# Fitting an antibody to a greasy, charged helical surface

The site on this fruit fly mitochondrial import inner membrane translocase subunit poses a mixed chemical problem. Its helices display leucine, methionine and tryptophan beside aspartate and arginine, so a binder has to cover oily surface while accommodating charges that water normally satisfies.

The target sequence is: MAHTVDKGEIMDQVKQQIAVANAQELLTQMTTKCFKKCINKPGTSLDASEQKCVSLCMDRFMDSWNLISRTYGQRLQREQSKM

The starting antibody Fv is: VH: EVQLVESGGVVVQPGGSLRLSCAASGFTFSMSYMSWVRQAPGKGLEWVSLIRSFSGLTYYADSVKGRFTISRDNSKNSLYLQMSSLRAEDTALYYCASAPFTFDGKYYFVMNVWGKGTTVTVSS VL: DIQMTQSPSSLSASVGDRVTITCQASQVIEFFLNWYQQKPGKAPKLLIYDASILYTGVPSRFSGSGSGTDFTFTISSLQPEDIATYYCQQDYNYIWTFGPGTKVDIK

The predicted pose of the binder on its target:
């Protein structure tokens, strides 16, 4: 599977990564963004297609977070090795 | 304390079925990618399967596709491997491995947690 | 599937020697390459992730480099406790694959 996160989305993720203090805050952000993407009209419960959309969205959010963190780690190591 | 404990490995006949279990503790299981990795006697490591955190999407090595099913129950912090149509070449030590999410920024989704393995022997 | 190869398949070296192991991917995997050590009778241990980043608690004599398709793992001064088999593994996609391993012995 190729990494498909675009550059604008990467910059947004870097900002949020700096602001996130713990796993609960990240989970809250993931849930909020994924509900907004997947749920057009809020109701009392999610149907099967809405549940699947949210679950896939949350996985993609974590993939983006992982890519940003690993890419940032490579830049930090590259900068340290130039000393 | 971070821990993975596999169970269910036994001697089974060719063509048989077997279910392996892995109990996790000490980390946020629901945010972790979970994997099975096996090692035949005297051989190298072979990745078997991966299951994603929330969607439950699954991925398999070609050698086990159609015969093995990985699953997870996040409410029980448990990972499973349902094996069917077992062959002699499936004889191996089966490791449960976790690629947990961390917030320290050093190692995200890398298999840094391993169990001790459970032995499956497929023999007549 | 992305195929991983390693060279050599085995080696013997003296204590204090520099040891180099190579790993090659069948396609570009950027830096998404990890190195594991497995001592006889033990579960594998992560040494290096993302090609070059040392995992916490791992001795500094271990290092990794490379990107794209060609990767190198180095032990700067081989120690007796480094007798093990070393594996590379790619996690560029969701079909994770290991290299065949390199057995390192002391002579």
């Amino acid at each position: 599977m190729a990494h498909t996160v675009d550059k604008g989305e990467i910059m947004d993720q870097v900002k949020q990564q700096i602001a996130v203090a713990n796993a609960q805050e990240l989970l809250t952000q993931m849930t909020t963004k994924c509900f907004k993407k997947c749920i057009n009209k809020p109701g009392t419960s999610l149907d099967a297609s809405e549940q699947k959309c949210v679950s896939l969205c949350m996985d993609r959010f974590m993939d983006s977070w992982n890519l940003i963190s690993r890419t940032y780690g490579q830049r930090l190591q590259r900068e340290q090795s130039k000393m | 304390e971070v821990q993975l404990v596999e169970s269910g490995g036994v001697v089974v006949q060719p063509g048989g079925s077997l279910r392996l279990s892995c109990a996790a503790s000490g980390f946020t299981f629901s945010m972790s990618y979970m994997s099975w990795v096996r090692q035949a006697p005297g051989k190298g490591l072979e990745w078997v399967s991966l299951i994603r955190s929330f969607s439950g999407l699954t991925y398999y090595a070609d050698s086990v596709k159609g015969r093995f099913t990985i699953s997870r129950d996040n409410s029980k912090n448990s990972l499973y491997l349902q094996m069917s149509s077992l062959r002699a070449e499936d004889t191996a030590l089966y490791y449960c491995a976790s690629a947990p999410f961390t917030f320290d920024g050093k190692y995200y989704f890398v298999m840094n947690v391993w169990g001790k393995g459970t032995t499956v022997t497929v023999s007549s | 599937d992305i195929q991983m190869t390693q060279s050599p398949s085995s080696l013997s070296a003296s204590v204090g020697d520099r040891v180099t192991i190579t790993c090659q991917a069948s396609q570009v995997i950027e830096f998404f390459l990890n190195w594991y050590q497995q001592k006889p009778g033990k579960a594998p241990k992560l040494l290096i992730y993302d090609a070059s980043i040392l995992y916490t608690g791992v001795p500094s004599r271990f290092s990794g480099s490379g990107s794209g398709t060609d990767f190198t793992f180095t032990i700067s001064s081989l120690q007796p406790e480094d007798i093990a088999t070393y594996y590379c593994q790619q996690d560029y996609n969701y079909i994770w694959t290991f290299g065949p391993g390199t057995k390192v012995d002391i002579k």

Antibody residues carry HC or LC for the heavy or light chain, and unlabelled residues belong to the target. Numbering runs sequentially along each chain. Every structure and binding outcome here is computed rather than measured. Each round tests substitutions on the best design so far, called the reference.

## Round 1: HC R52A + LC S52V

HC Arg52 forms salt bridges with the target's Asp59 and Asp63, while LC Ser52 hydrogen-bonds to Gln77. What the pair does, basically, is leave predicted binding about as it was, so the reference stays.

HC Ala52 only grazes Asp59, and LC Val52 rests against Gln77. The salt bridges may be worth little overall, or the two substitutions may offset each other.

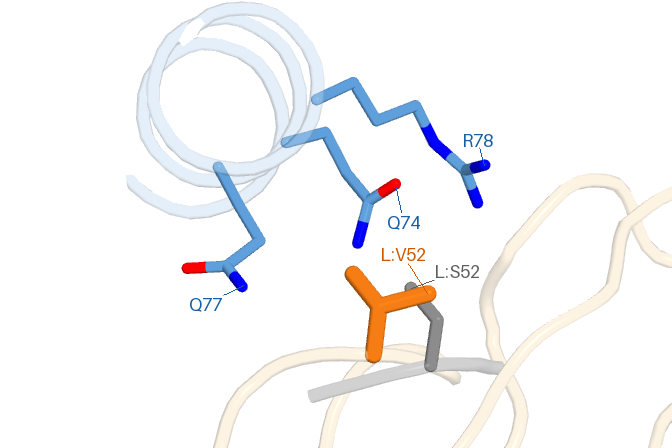
LC S52V beside Gln74, Gln77 and Arg78, with the old side chain gray, the new one orange and target residues blue. Dashes in these pictures mark polar contacts in a single prediction; the text counts only contacts that most of the models share.

## Round 2: HC R52K

The same arginine, bridging Asp59 and Asp63, now becomes lysine. The computed verdict is a gain, and this design becomes the reference.

HC Lys52 still lies against Asp59 but forms a salt bridge only with Asp63. Lysine may fit more comfortably, though the contacts do not explain its advantage.

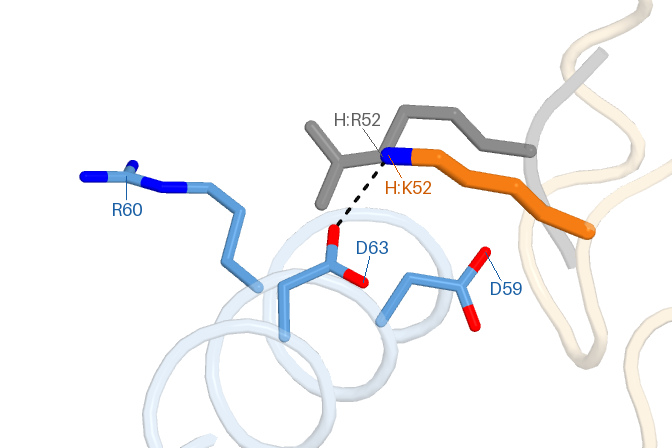
HC R52K with target Asp59, Arg60 and Asp63.

## Round 3: LC I53R

Here the residue under examination is LC Ile53, which just brushes Gln77. Predicted binding is essentially unaffected by arginine, and the reference stands.

LC Arg53 skims Gly73, Gln74 and Gln77, probably too loosely to matter.

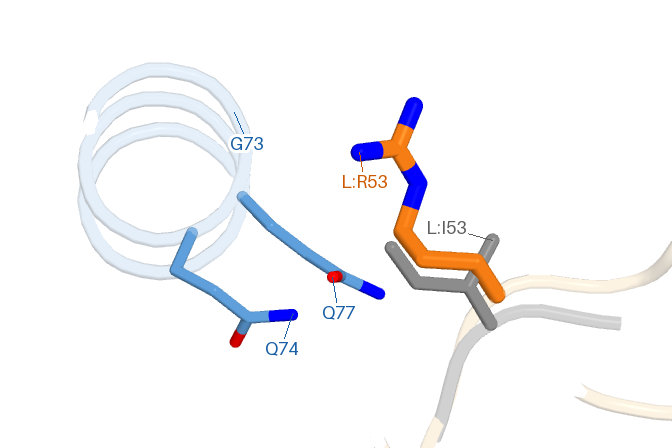
LC I53R with target Gly73, Gln74 and Gln77.

## Round 4: HC S53Y + HC T102V

HC Ser53 makes glancing contact with Asp59 and Met62, and HC Thr102 has no consistent target partner. Bottom line: modelled binding is about the same, and neither substitution is kept.

HC Tyr53 presses against Asp59 and Met62, while HC Val102 remains unengaged. Neighbouring HC Phe54 loses Met62, so the new ring may merely trade one contact for another.

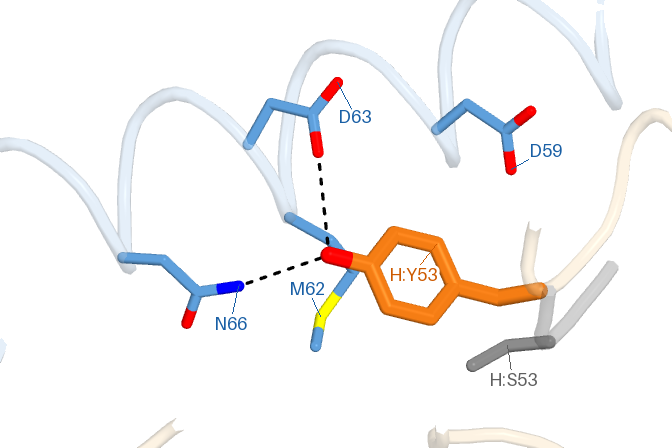
HC S53Y with target Asp59, Met62, Asp63 and Asn66.

## Round 5: HC L57P + HC Y107L

HC Leu57 sits against Leu56, and HC Tyr107 against Trp65. The predicted verdict on this variant is strongly detrimental, and it is dropped.

HC Leu107 still reaches Trp65, but HC Pro57 gives up Leu56 and only grazes Asp59. HC Phe54 loses its packing and backbone hydrogen bond with Asp59, although HC Lys52 gains a salt bridge there. Proline may distort the second heavy-chain loop, but either substitution could be responsible.

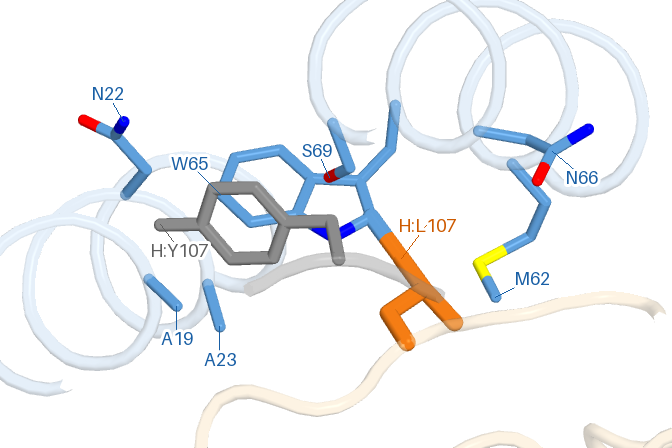
HC Y107L with target residues including Met62, Trp65 and Ser69.

## Round 6: HC S53D + HC Y107W

HC Ser53 lightly touches Asp59 and Met62, while HC Tyr107 leans on Trp65. For predicted binding, the pair is severely detrimental, and the reference holds.

No reliable bound arrangement emerges, leaving no contacts to interpret. The new aspartate might repel Asp59, or the tryptophan might be too bulky.

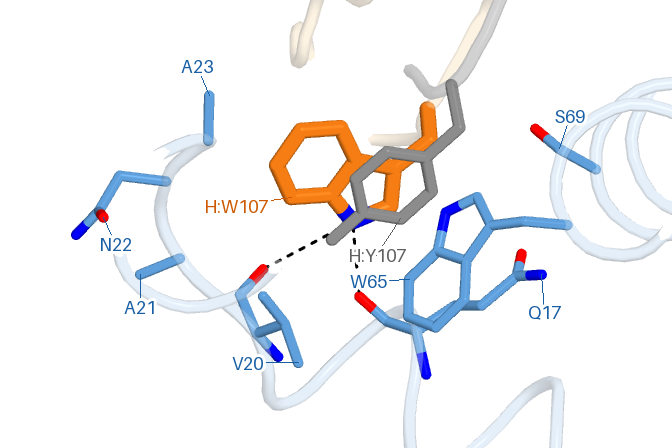
HC Y107W with target residues including Ala21, Trp65 and Ser69.

## Round 7: HC F54M + HC L57A

HC Phe54 nestles among the target's Leu27, Ser55, Met58, Asp59 and Met62, with HC Leu57 covering Leu56. What these substitutions do is sharply reduce predicted binding, so both are discarded.

The antibody cannot be placed with confidence. Swapping a rigid ring for a flexible chain while shortening a nearby leucine plausibly removes too much hydrophobic support, though their shares are unknown.

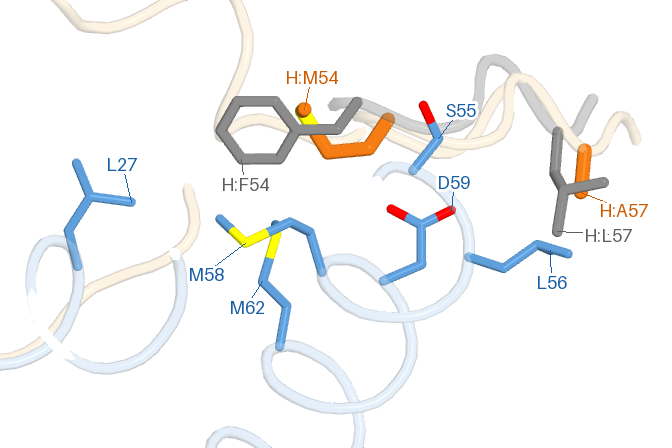
HC F54M + HC L57A with target residues including Leu27, Leu56, Met58 and Met62.

## Round 8: LC D50W

LC Asp50 lies against Arg70 and forms a salt bridge with it. The computed verdict on tryptophan is a loss, so aspartate stays.

The antibody shifts, and LC Trp50 meets Ser69 and Gly73, with a backbone hydrogen bond to Gln77. The salt bridge disappears, and HC Tyr108 and LC Phe31 also lose Arg70. The new contacts apparently cannot replace that grip on the arginine.

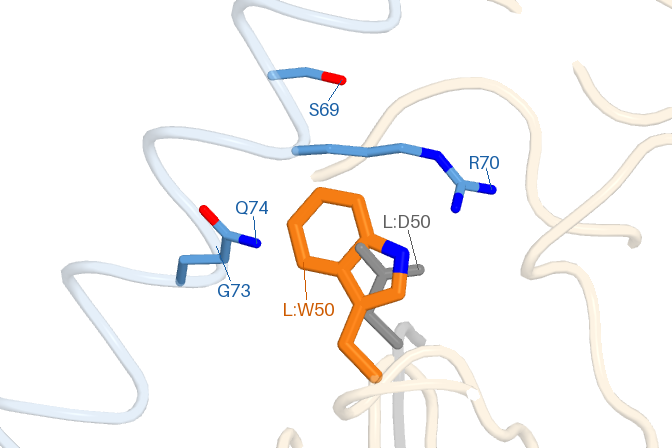
LC D50W with target Ser69, Arg70, Gly73 and Gln74.

## Round 9: LC I53V + LC D91Y

This round examines LC Ile53, at the fringe of Gln77, and LC Asp91, Arg70's other salt-bridge partner. Modelled binding is greatly diminished, and neither substitution carries forward.

LC Val53 settles against Gln77. LC Tyr91 touches Arg70 but cannot balance its charge, and HC Tyr108 loses its packing with Ser69 and Arg70. The missing salt bridge is the likelier cause, although this pair does not isolate it.

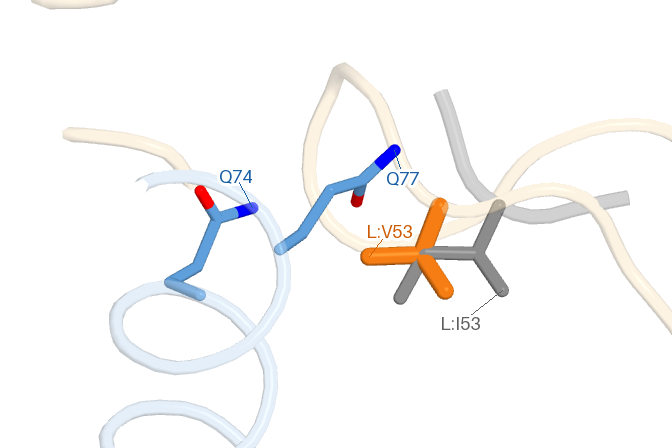
LC I53V with target Gln74 and Gln77.

## Round 10: HC Y107F

HC Tyr107, resting on Trp65, gives up its hydroxyl. The bottom line is little change in predicted binding, and the reference keeps tyrosine.

HC Phe107 retains Trp65 and adds Leu26, suggesting that the ring alone is adequate in this setting.

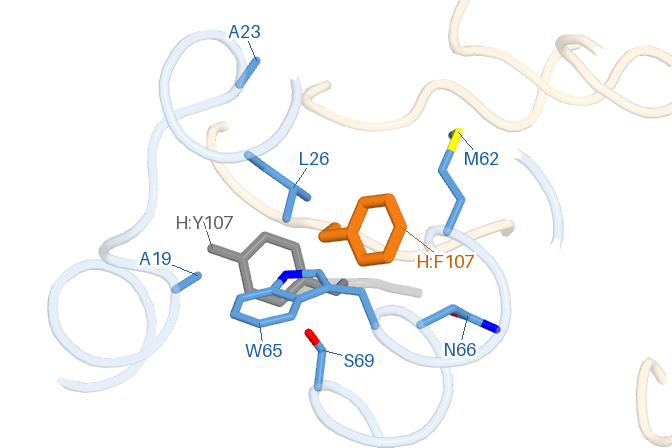
HC Y107F with target residues including Leu26, Trp65 and Ser69.

## Round 11: HC K106L

HC Lys106, in the third heavy-chain loop, makes no lasting target contact. The computed verdict on the leucine variant is beneficial, making it the new reference.

HC Leu106 reaches Ile18, Ser69 and Tyr72. Backbone hydrogen bonds also appear between HC Tyr107 and Ser69, and between HC Ser53 and Asp59. Leucine probably buries surface where a charged lysine would prefer to stay in water.

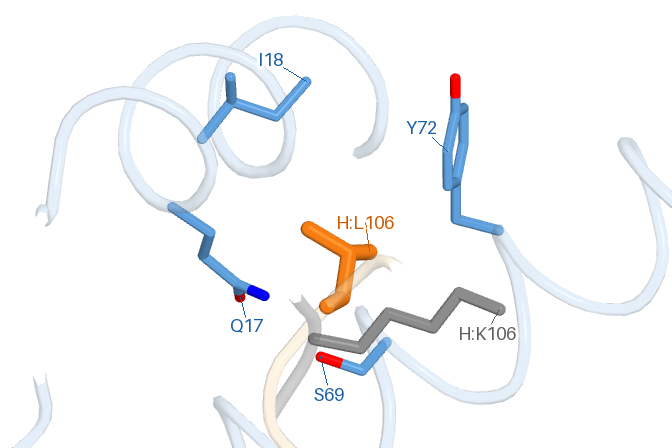
HC K106L with target Gln17, Ile18, Ser69 and Tyr72.

## Round 12: HC M31L + LC I53R

In this reference, HC Met31 contacts Leu26, Leu27 and Met62, and LC Ile53 lies against Gly73. For predicted binding, the pair is beneficial, and both substitutions join the reference.

HC Leu31 fits among Ala23, Leu26, Leu27 and Met30, while LC Arg53 spans Gly73 and Gln77. LC I53R alone is neutral in round 3, hinting that leucine's fit to the oily patch matters more. The reference has changed since then, however, so the credit remains uncertain.

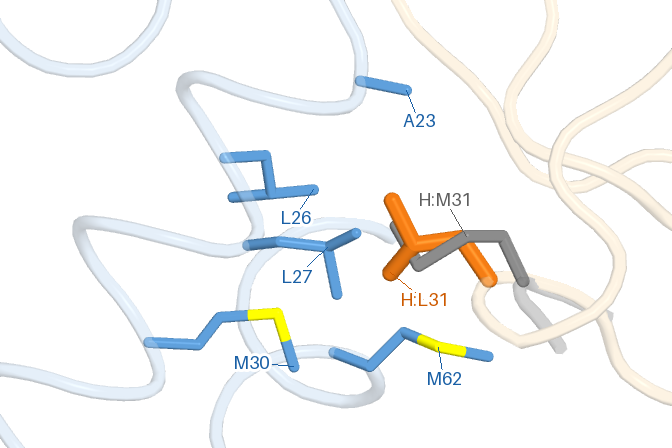
HC M31L with target Ala23, Leu26, Leu27, Met30 and Met62.

## Round 13: HC F101L

HC Phe101 covers Ala23, Leu26 and Trp65. What leucine does here is leave predicted binding roughly where it was, so it is not adopted.

HC Leu101 keeps Ala23 and Leu26 but loses Trp65, and HC Tyr108 lets go of Ser69 and Arg70. The contacts do not explain why this costs so little.

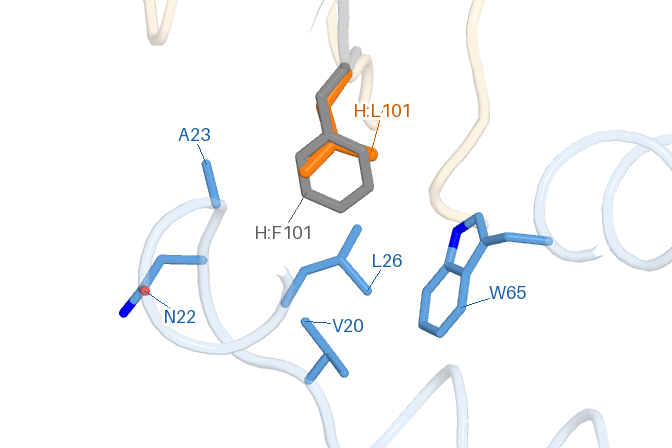
HC F101L with target residues including Ala23, Leu26 and Trp65.

## Round 14: HC S32L

HC Ser32 only just reaches Met62. The modelled verdict on leucine is a loss, and serine stays.

HC Leu32 finds no stable target partner, and the antibody shifts. HC Leu31 and HC Phe101 gain Met62, but HC Leu57 leaves Leu56 and HC Phe101 leaves Ala23. The extra bulk may act indirectly by nudging the surrounding loops.

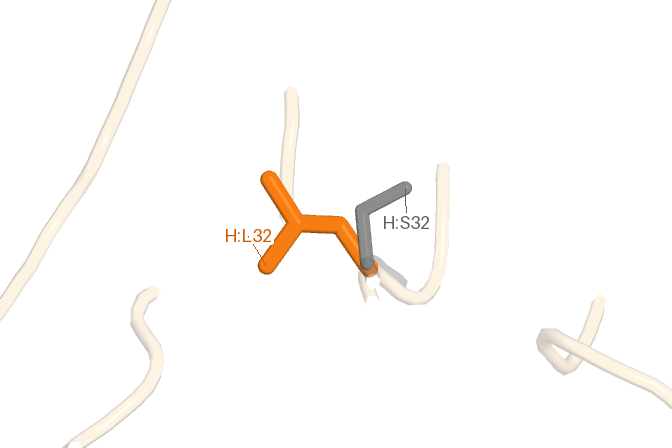
HC S32L, with the old binder overlaid on the new pose and no target residue near enough to draw.

## Round 15: HC S55N

Here HC Ser55 is examined: it tucks against the target's Ser55 and Leu56 and hydrogen-bonds to Asp59 through both backbone and side chain. Predicted binding is greatly diminished by asparagine, which is rejected.

HC Asn55 loses those bonds and only skims the surface. Its neighbours gain backbone hydrogen bonds, but HC Leu31 loses Leu26 and Met30. The larger amide probably cannot reproduce serine's close fit.

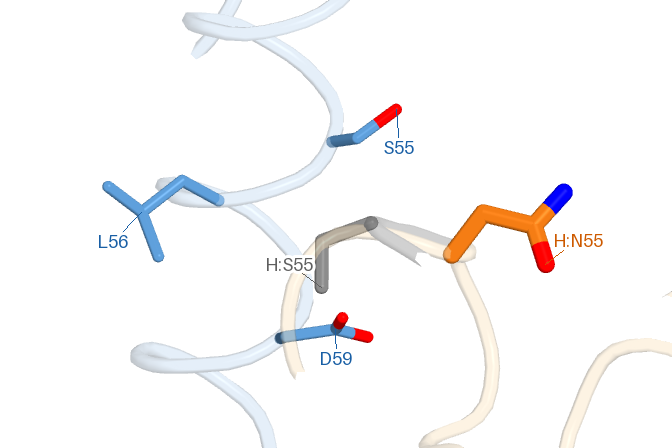
HC S55N with target Ser55, Leu56 and Asp59.

## The resulting design

The best design comes from round 12 and carries HC M31L + HC R52K + HC K106L + LC I53R. It is predicted to bind far better than the start, with a confidently modelled interface.

Its sequence is: VH: EVQLVESGGVVVQPGGSLRLSCAASGFTFSLSYMSWVRQAPGKGLEWVSLIKSFSGLTYYADSVKGRFTISRDNSKNSLYLQMSSLRAEDTALYYCASAPFTFDGLYYFVMNVWGKGTTVTVSS VL: DIQMTQSPSSLSASVGDRVTITCQASQVIEFFLNWYQQKPGKAPKLLIYDASRLYTGVPSRFSGSGSGTDFTFTISSLQPEDIATYYCQQDYNYIWTFGPGTKVDIK

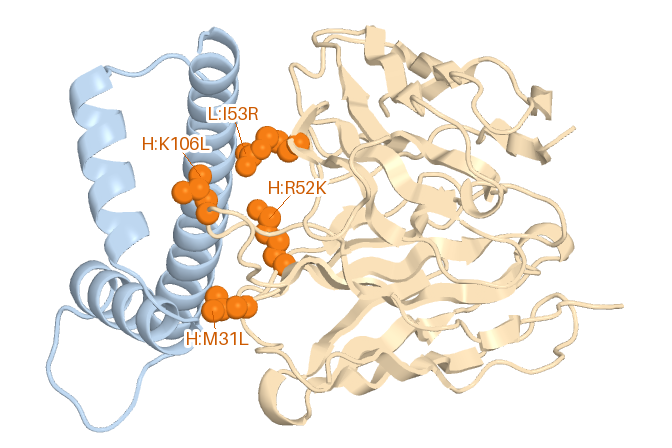
The whole final complex, with the target pale blue, the binder pale orange and side chains that differ from the start as orange spheres.

## What this target wants

The predictions favor hydrophobic cover for the oily surface: leucine at HC 31 against Leu26, Leu27 and Met30, and leucine at HC 106 against Tyr72. They also favor keeping HC Phe54 and HC Leu57, though neither is tested alone. There is some latitude near Trp65, where HC 101 accepts phenylalanine or leucine and HC 107 accepts tyrosine or phenylalanine.

Around the charges, they favor small, hydrogen-bonding HC Ser55 at Asp59, HC Lys52 at Asp63, and the acidic LC Asp50 and LC Asp91 at Arg70.

They argue against enlarging HC Ser32 or HC Ser55 and against replacing Arg70's acidic partners with aromatics. Proline at HC 57, aspartate at HC 53, and leucine or tryptophan at HC 107 also warrant caution, although each is tested only alongside another substitution.